The target is a globin from Myxococcia. The site is a mostly helical surface on which hydrophobic side chains lie among many acidic ones, and the binder is a 73-residue miniprotein.

Target sequence: MSRTATAKDVASGAPLAEPAPDADALWRALETIAGCQEALVERLYEDFFARCPEARPLFGVYAIAEREEMVAETLRSIVALHEGEPWLEGNLEALGRSHEEYGVTSSMYPIFVESFVASVGAAAGVPLDEAAQTALRSAIAHVTERMRVAGEASARPT

Starting binder sequence: MKRRRRFYLLLVPIEFKGKKYRAIAQAYRNNNNLTISQFSRIKNPELKEEAKKKLRELAKELAKEIEEEEEEE

A model of the two together, with the target as the first chain:
Amino acid sequence: MSRTATAKDVASGAPLAEPAPDADALWRALETIAGCQEALVERLYEDFFARCPEARPLFGVYAIAEREEMVAETLRSIVALHEGEPWLEGNLEALGRSHEEYGVTSSMYPIFVESFVASVGAAAGVPLDEAAQTALRSAIAHVTERMRVAGEASARPT
Amino acid sequence: MKRRRRFYLLLVPIEFKGKKYRAIAQAYRNNNNLTISQFSRIKNPELKEEAKKKLRELAKELAKEIEEEEEEE
């Protein structure tokens, strides 16, 4: 049942007639990303570690392969969020636990959100319009917050 | 080939009852396997089914391109 993922989709219900602003704005952001995926991967890697140098050791010598996956996981998740996919919440919880095991801290998630948003504009060579930027930021923030919470829960002593 | 695993975010054009729409698809290339997972914010059930058909057609086209690349080795 995809009802939980569509609870906030009520704001986007009937998007062609009277859509909630986020749905069309998010679409424009994804459309932009589709045109610059390779550049986005490179830009995000550079930008994120410039903002968050403490994250660099987490990516070690295999970081090149993880660069593409970092973008792919994010995009997969925000599309699934928009589509109301029922598997998303469990998947985000698993990713959050896994990231906690690798040493990802709660403070790294908000930095990643801002880095991703900034990197899209840089990769495209033109800034996203303000609504598209806000929608993208909100979608990534939602996804990463679910991961952050799951990671914190898994870090508690048993 | 150096990079056998690929991720693609694709804009899939759809024409339905004379109107033009676009779907977003994600494709993963892992050796000779492609998986298409996600598509558009379309709410109309008939349009959503048409988008799924186009997505499956795209997956078949990408799989063919992979086979042709490997045969040229």

Target W27, L30, V41, A72, L75 and V79 give the site its nonpolar character, while D24, E31, E38, E68, E83 and E85 supply negative charge. The binder presents two strands and nearby loops. All structures and effects are computed by comparing predicted interfaces, and none is measured. Each mutant is compared with the parent, the best design up to that point, and substitutions always refer to the binder.

Scoring of R5→L places its predicted affinity far above that of the starting design. The loop arginine only grazes target E68, whereas leucine nestles among target Q37, E38, V41 and E68. The binder repositions, its R6 and F7 gain backbone hydrogen bonds to E68, and its Y8 gains a hydrogen bond to E38. Leucine probably suits the surface formed by valine and the aliphatic stems of the polar residues. This mutant becomes the parent.

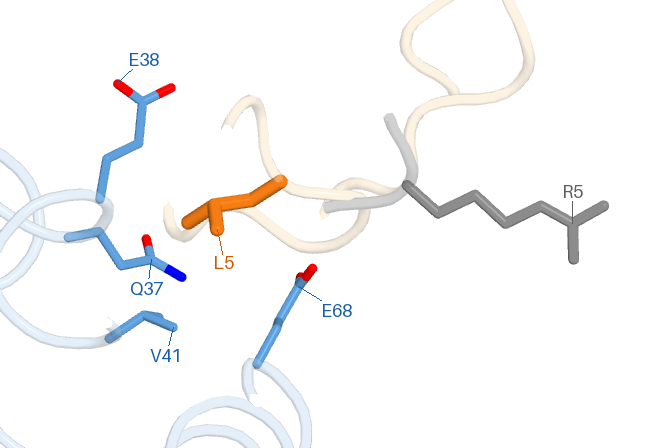
R5→L near target Q37, E38, V41 and E68, with the old binder overlaid on the new pose (old side chain gray, new orange, target residues blue). Throughout, dashed lines are the polar contacts of just the one model drawn; some don't hold up in repeat predictions, and the text doesn't count them.

Following R4→H/P13→K, the complex shows improved predicted binding. Position 4 stays in marginal contact with target E38. On the first strand, proline has no persistent partner, but lysine lies against target W27 and forms a salt bridge with E31. Binder S40 also gains a hydrogen bond to target E83. The lysine is the more visible explanation, although it is not tested alone. Both substitutions are carried forward.

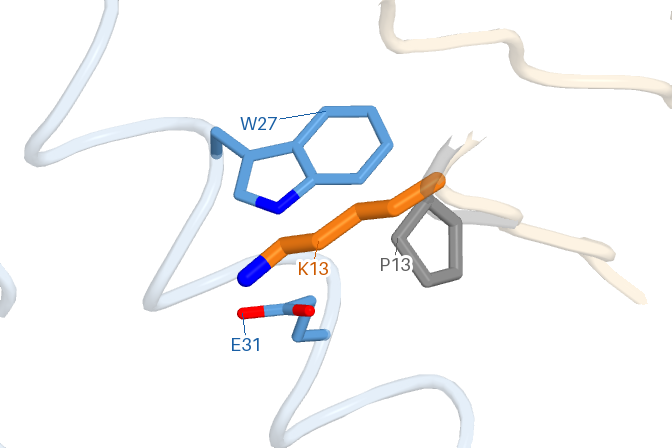
P13→K with target W27 and E31.

Under R6→E/F7→W, modelled affinity is essentially unmoved. Position 6 keeps its backbone hydrogen bond to target E68, which needs no particular side chain. Tryptophan preserves the phenylalanine's backbone bonds and its contacts with target A72, L75 and R76, and also leans on Q37, while binder L9 leaves L75. The parent is retained.

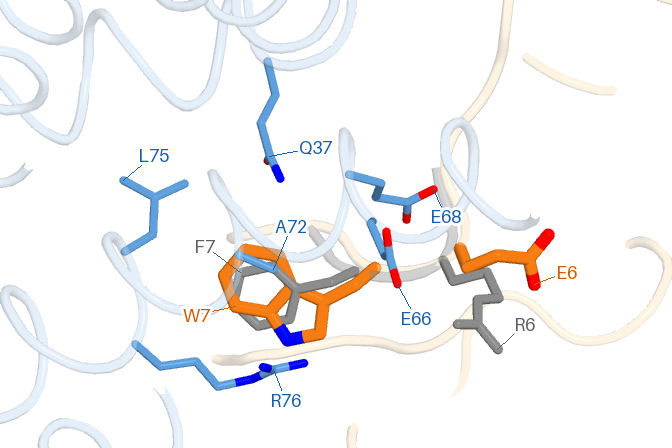
R6→E/F7→W with target Q37, E68, A72, L75 and R76.

Predicted affinity for L5→E/L11→R drops sharply. Glutamate gives up the leucine's packing and sits near the like charge of target E69. Arginine at strand position 11 hydrogen-bonds to the backbone of target E31 but loses W27 and L30. The binder moves, and its backbone bonds to target E68 disappear. Charging two hydrophobic contact positions is the likely cost, and the parent stands.

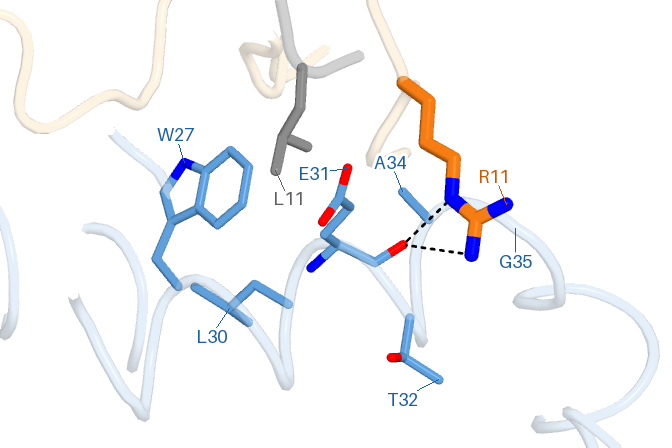
L11→R with target W27, L30 and E31.

The computed affinity conferred by L5→I/S40→A trails that of the parent, and neither substitution is kept. Isoleucine reaches the same target residues as leucine, though binder F7 loses target R76 and L9 loses L75. Alanine at loop position 40 still touches target E83 but has no hydroxyl to bond with it. Either the missing bond or the different branching could be responsible.

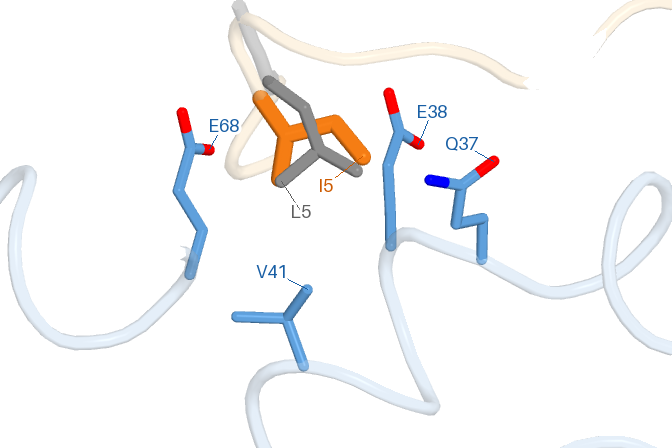
L5→I with target Q37, E38, V41 and E68.

Judged against the parent, R22→S/Q26→N confers diminished predicted binding and is set aside. Both positions lie on the second strand. Serine still meets target W27 but loses the arginine's salt bridge to D24, and the binder settles differently. Position 26 is only lightly engaged with target R76 before and after, so the lost charge pair is the more plausible cause.

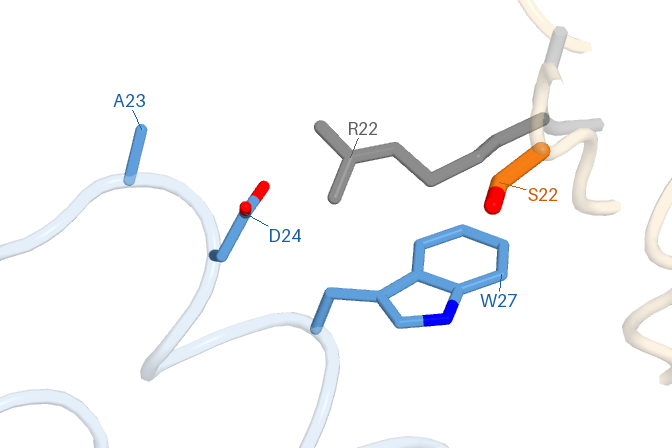
R22→S with target A23, D24 and W27.

Scoring of Y8→S/R22→K puts its predicted affinity far below the parent's. Serine on the first strand loses both the packing and the hydrogen bond that tyrosine makes with target E38. Lysine stays against target W27 but pairs with E31 instead of D24. In the altered pose, binder F7 also loses its backbone bond to target E68. Retaining the charge at 22 is not enough in this combination, which is discarded.

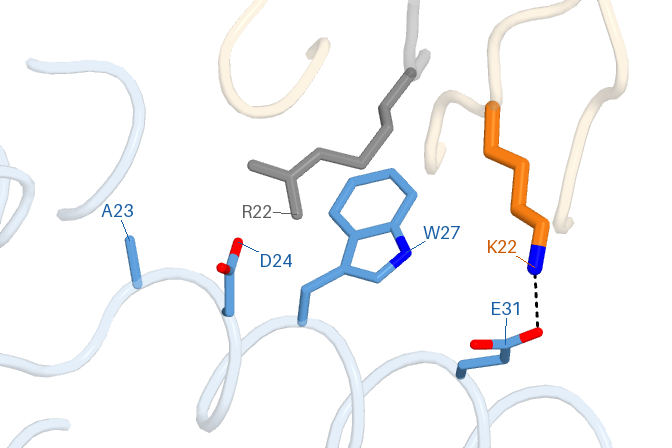
R22→K with target A23, D24, W27 and E31.

Following L5→A/L9→F, the modelled complex shows severely impaired binding. Alanine contacts only target E38, to which it makes a backbone hydrogen bond, and binder F7 loses its bond to E68. Phenylalanine at strand position 9 keeps target Q37, L75 and V79 and adds L30. The vacated space at position 5 therefore looks the likelier liability, but neither substitution is kept.

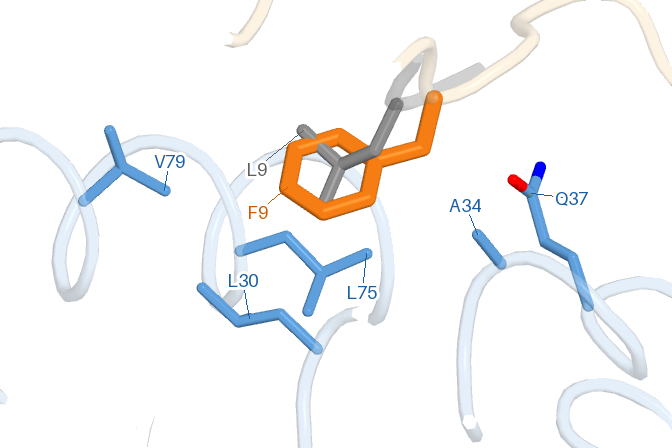
L9→F with target L30, Q37, L75 and V79.

Under L5→E/I24→W, expected affinity falls steeply, leaving the parent in place. Glutamate makes only glancing contact with target E68, and binder residues 6 and 7 again lose their backbone bonds to it. On the second strand, tryptophan trades the isoleucine's contact with target W27 for V79 and E83, hydrogen-bonding to the latter. The recurring damage near position 5 suggests that an acid is poorly accommodated among the target's glutamates.

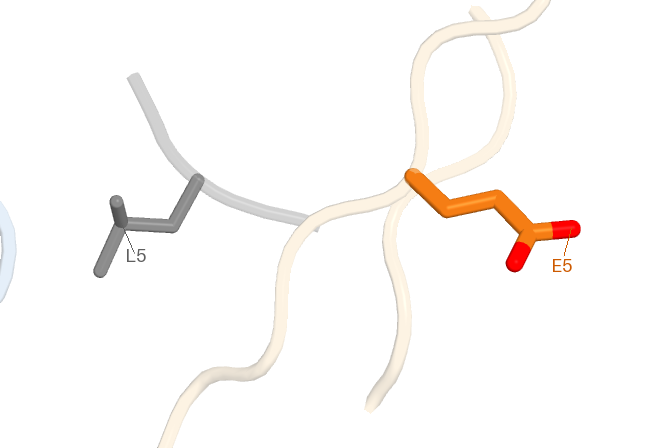
L5→E with the old binder overlaid on the new pose and no target residue near enough to draw.

Predicted affinity for R6→F stays about the same. The aromatic ring rests against target E68, E69 and A72, but the backbone hydrogen bond from this position to E68 is gone. The two effects may offset each other, and the parent is unchanged.

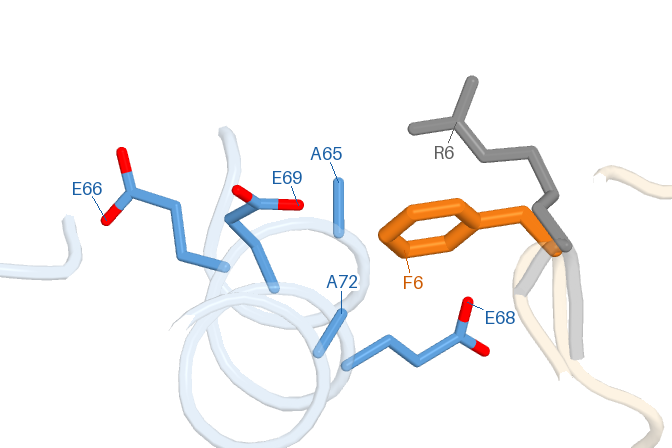
R6→F with target E68, E69 and A72.

The modelled affinity conferred by L5→I/S40→Y falls short of the parent's. Isoleucine again preserves the leucine's partners. Tyrosine spreads over target V79, E83 and E85 without reproducing the serine's hydrogen bond to E83. Both isoleucine mutants lack this bond, so the two possible causes remain entangled. Neither substitution is adopted.

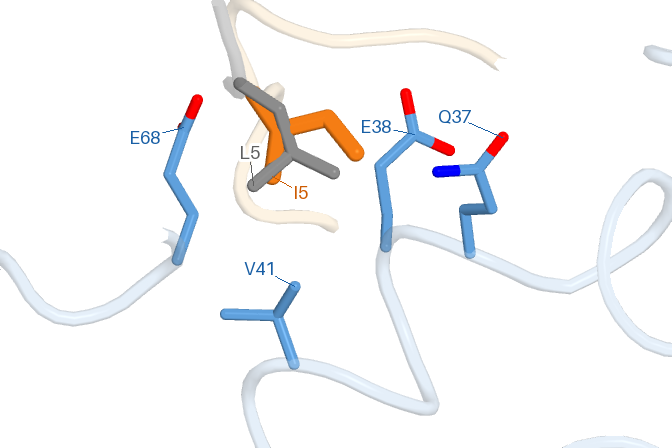
L5→I with target Q37, E38, V41 and E68.

Judged against the parent, I24→R weakens predicted binding and is rejected. Arginine leaves target W27, lies along V79 and E83, and forms salt bridges with E83 and E85, while binder L9 loses target L75. Exposed salt bridges often yield little once desolvation is paid for, and here they apparently fail to replace the isoleucine's nonpolar fit.

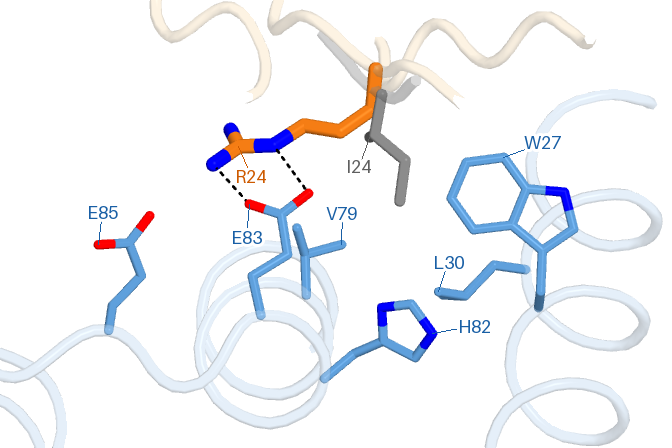
I24→R with target W27, V79, E83 and E85.

Scoring of F7→Y/R41→G places its predicted affinity below the parent's. Tyrosine keeps the backbone bonds and target A72 but loses L75 and R76, perhaps because its hydroxyl is awkward to bury. Glycine removes the loop's salt bridge to target E85, and as the binder reorients, its S40 loses the bond to E83. Either substitution could account for the decline, and both are dropped.

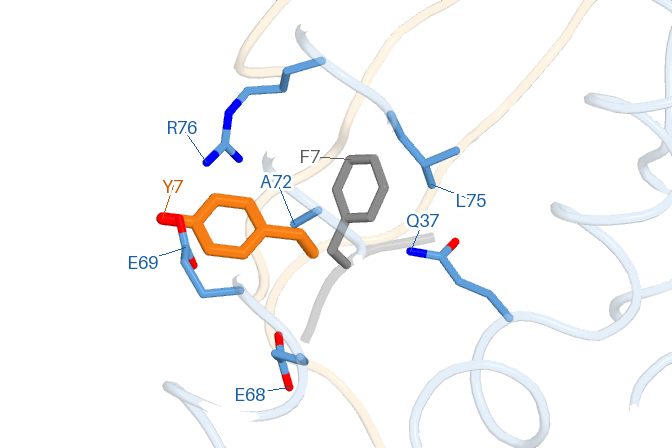
F7→Y with target Q37, E68, A72, L75 and R76.

Following R3→Y, the complex shows essentially unchanged predicted binding. The loop arginine pairs with target E42 but also approaches the like charge of R67, whereas tyrosine rests on target I64. A mixed electrostatic setting seems to be exchanged for nonpolar contact of similar worth. The parent remains.

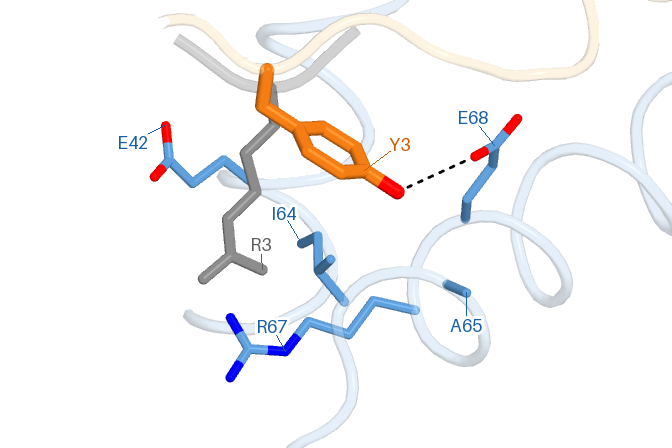
R3→Y with target E42, I64 and R67.

Under R3→L/V12→F, computed affinity moves downward, and the mutant is not kept. Leucine replaces the arginine's charged interactions with packing against target V41 and E42. Phenylalanine at strand position 12, like valine, only brushes target W27, but neighboring binder K13 loses its salt bridge to target E31. The added bulk may disturb that lysine, although its effect is not isolated.

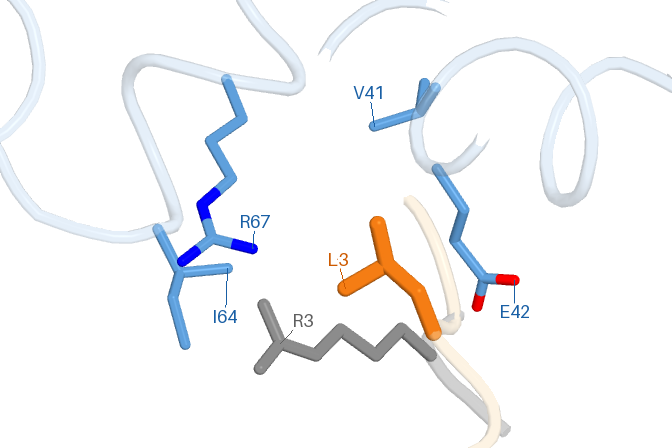
R3→L with target V41, E42, I64 and R67.

Predicted affinity for Y8→N/K13→M goes down substantially. Asparagine fails to maintain the tyrosine's hold on target E38, and methionine keeps neither of the lysine's partners, W27 and E31. The binder is displaced, and its F7 loses the backbone bonds to target Q37 and E68. The first strand appears to be loosened at both ends, and the parent is retained.

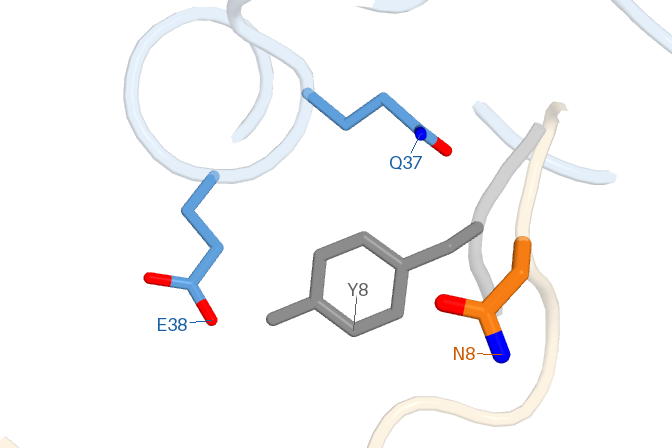
Y8→N with target Q37 and E38.

The predicted affinity conferred by V12→A/S40→T exceeds that of the parent. Position 12 remains barely involved with target W27. Threonine keeps the serine's hydrogen bond to target E83 and adds packing against it, plausibly through its extra methyl group. A contribution from the smaller alanine cannot be excluded. This mutant becomes the parent.

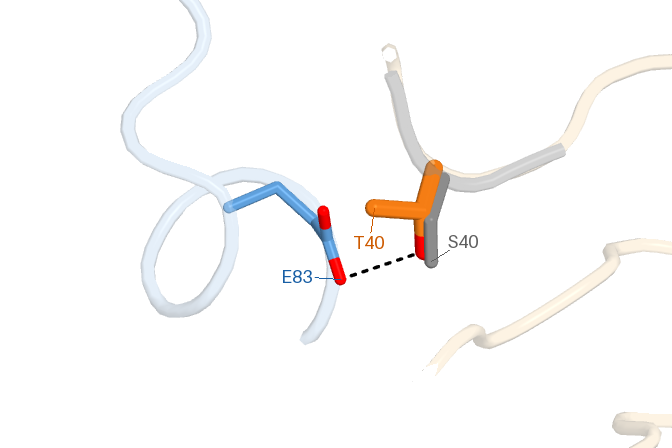
S40→T with target E83.

Judged against this parent, R3→Y/I24→K reduces expected binding and is set aside. Tyrosine again reaches target I64, removing the arginine's proximity to R67. Lysine keeps target W27 and V79, adds L30, and makes a hydrogen bond to H82 and a salt bridge to E83. However, binder L9 loses target L75 and V79, and binder Y28 loses its hydrogen bond to R76. Since R3→Y alone is neutral in the previous parent, the lysine is the likelier cause.

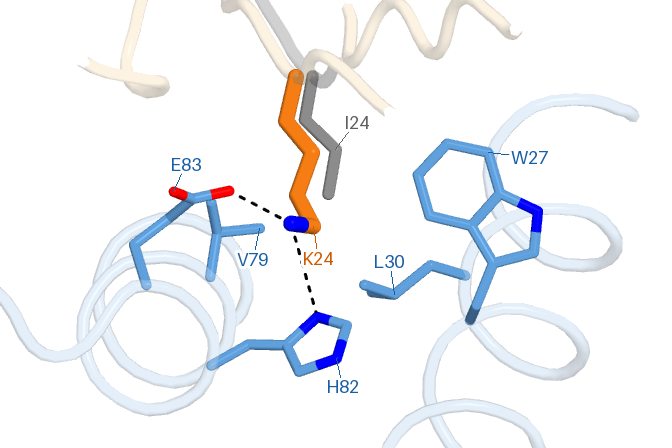
I24→K with target W27, L30, V79, H82 and E83.

Scoring of L5→R, a reversion to the starting residue, puts its predicted affinity far below the parent's. Arginine touches target E38 and E68 but not Q37 or V41, and binder Y8 loses its hold on E38. Even beside these acids, leucine's shape appears to matter more than a complementary charge. The reversion is not kept.

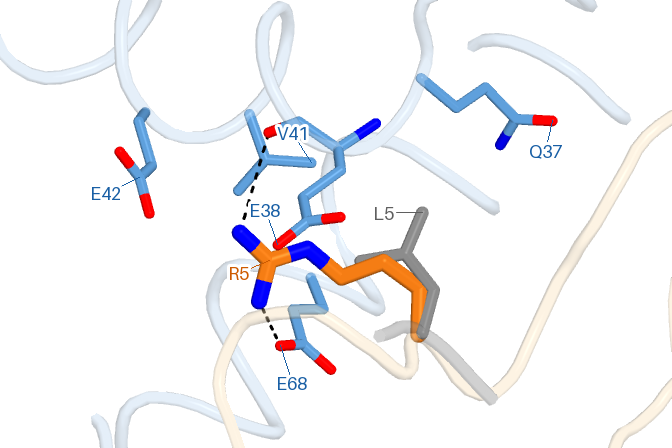
L5→R with target Q37, E38, V41 and E68.

The best design overall carries R4→H/R5→L/V12→A/P13→K/S40→T. Its interface is modelled with confidence, and its predicted affinity is far above that of the starting design.

Final binder sequence: MKRHLRFYLLLAKIEFKGKKYRAIAQAYRNNNNLTISQFTRIKNPELKEEAKKKLRELAKELAKEIEEEEEEE

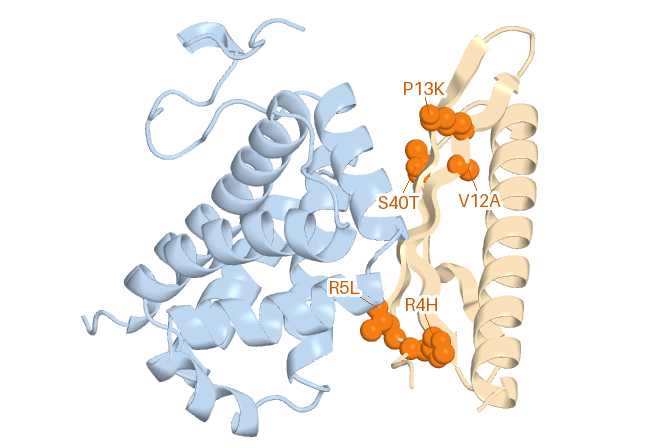
The final complex, with the target pale blue, the binder pale orange and side chains that differ from the start as orange spheres.

Against this target, the predictions most clearly favor leucine at binder position 5, seated among target Q37, E38, V41 and E68. Arginine is strongly disfavored there, as are the mutants containing glutamate or alanine. The favored first strand makes backbone hydrogen bonds to target Q37 and presents an aromatic residue at 7 to A72 and L75, with nonpolar residues at 9 and 11 covering L75, V79, W27 and L30. Position 24 prefers isoleucine against target W27 and V79 over a long basic side chain, even one that forms salt bridges.

On the evidence of paired substitutions, the predictions also favor binder Y8 at target E38, K13 at E31, R22 at D24, R41 at E85, and a small hydroxyl-bearing residue at 40, preferably threonine, at E83. Positions 3 and 6 tolerate some variation, and 12 is probably best kept small. The changes to avoid are those that put charge into the hydrophobic contacts, shorten the side chains that reach the target's acids, or disrupt the backbone bonds of position 7.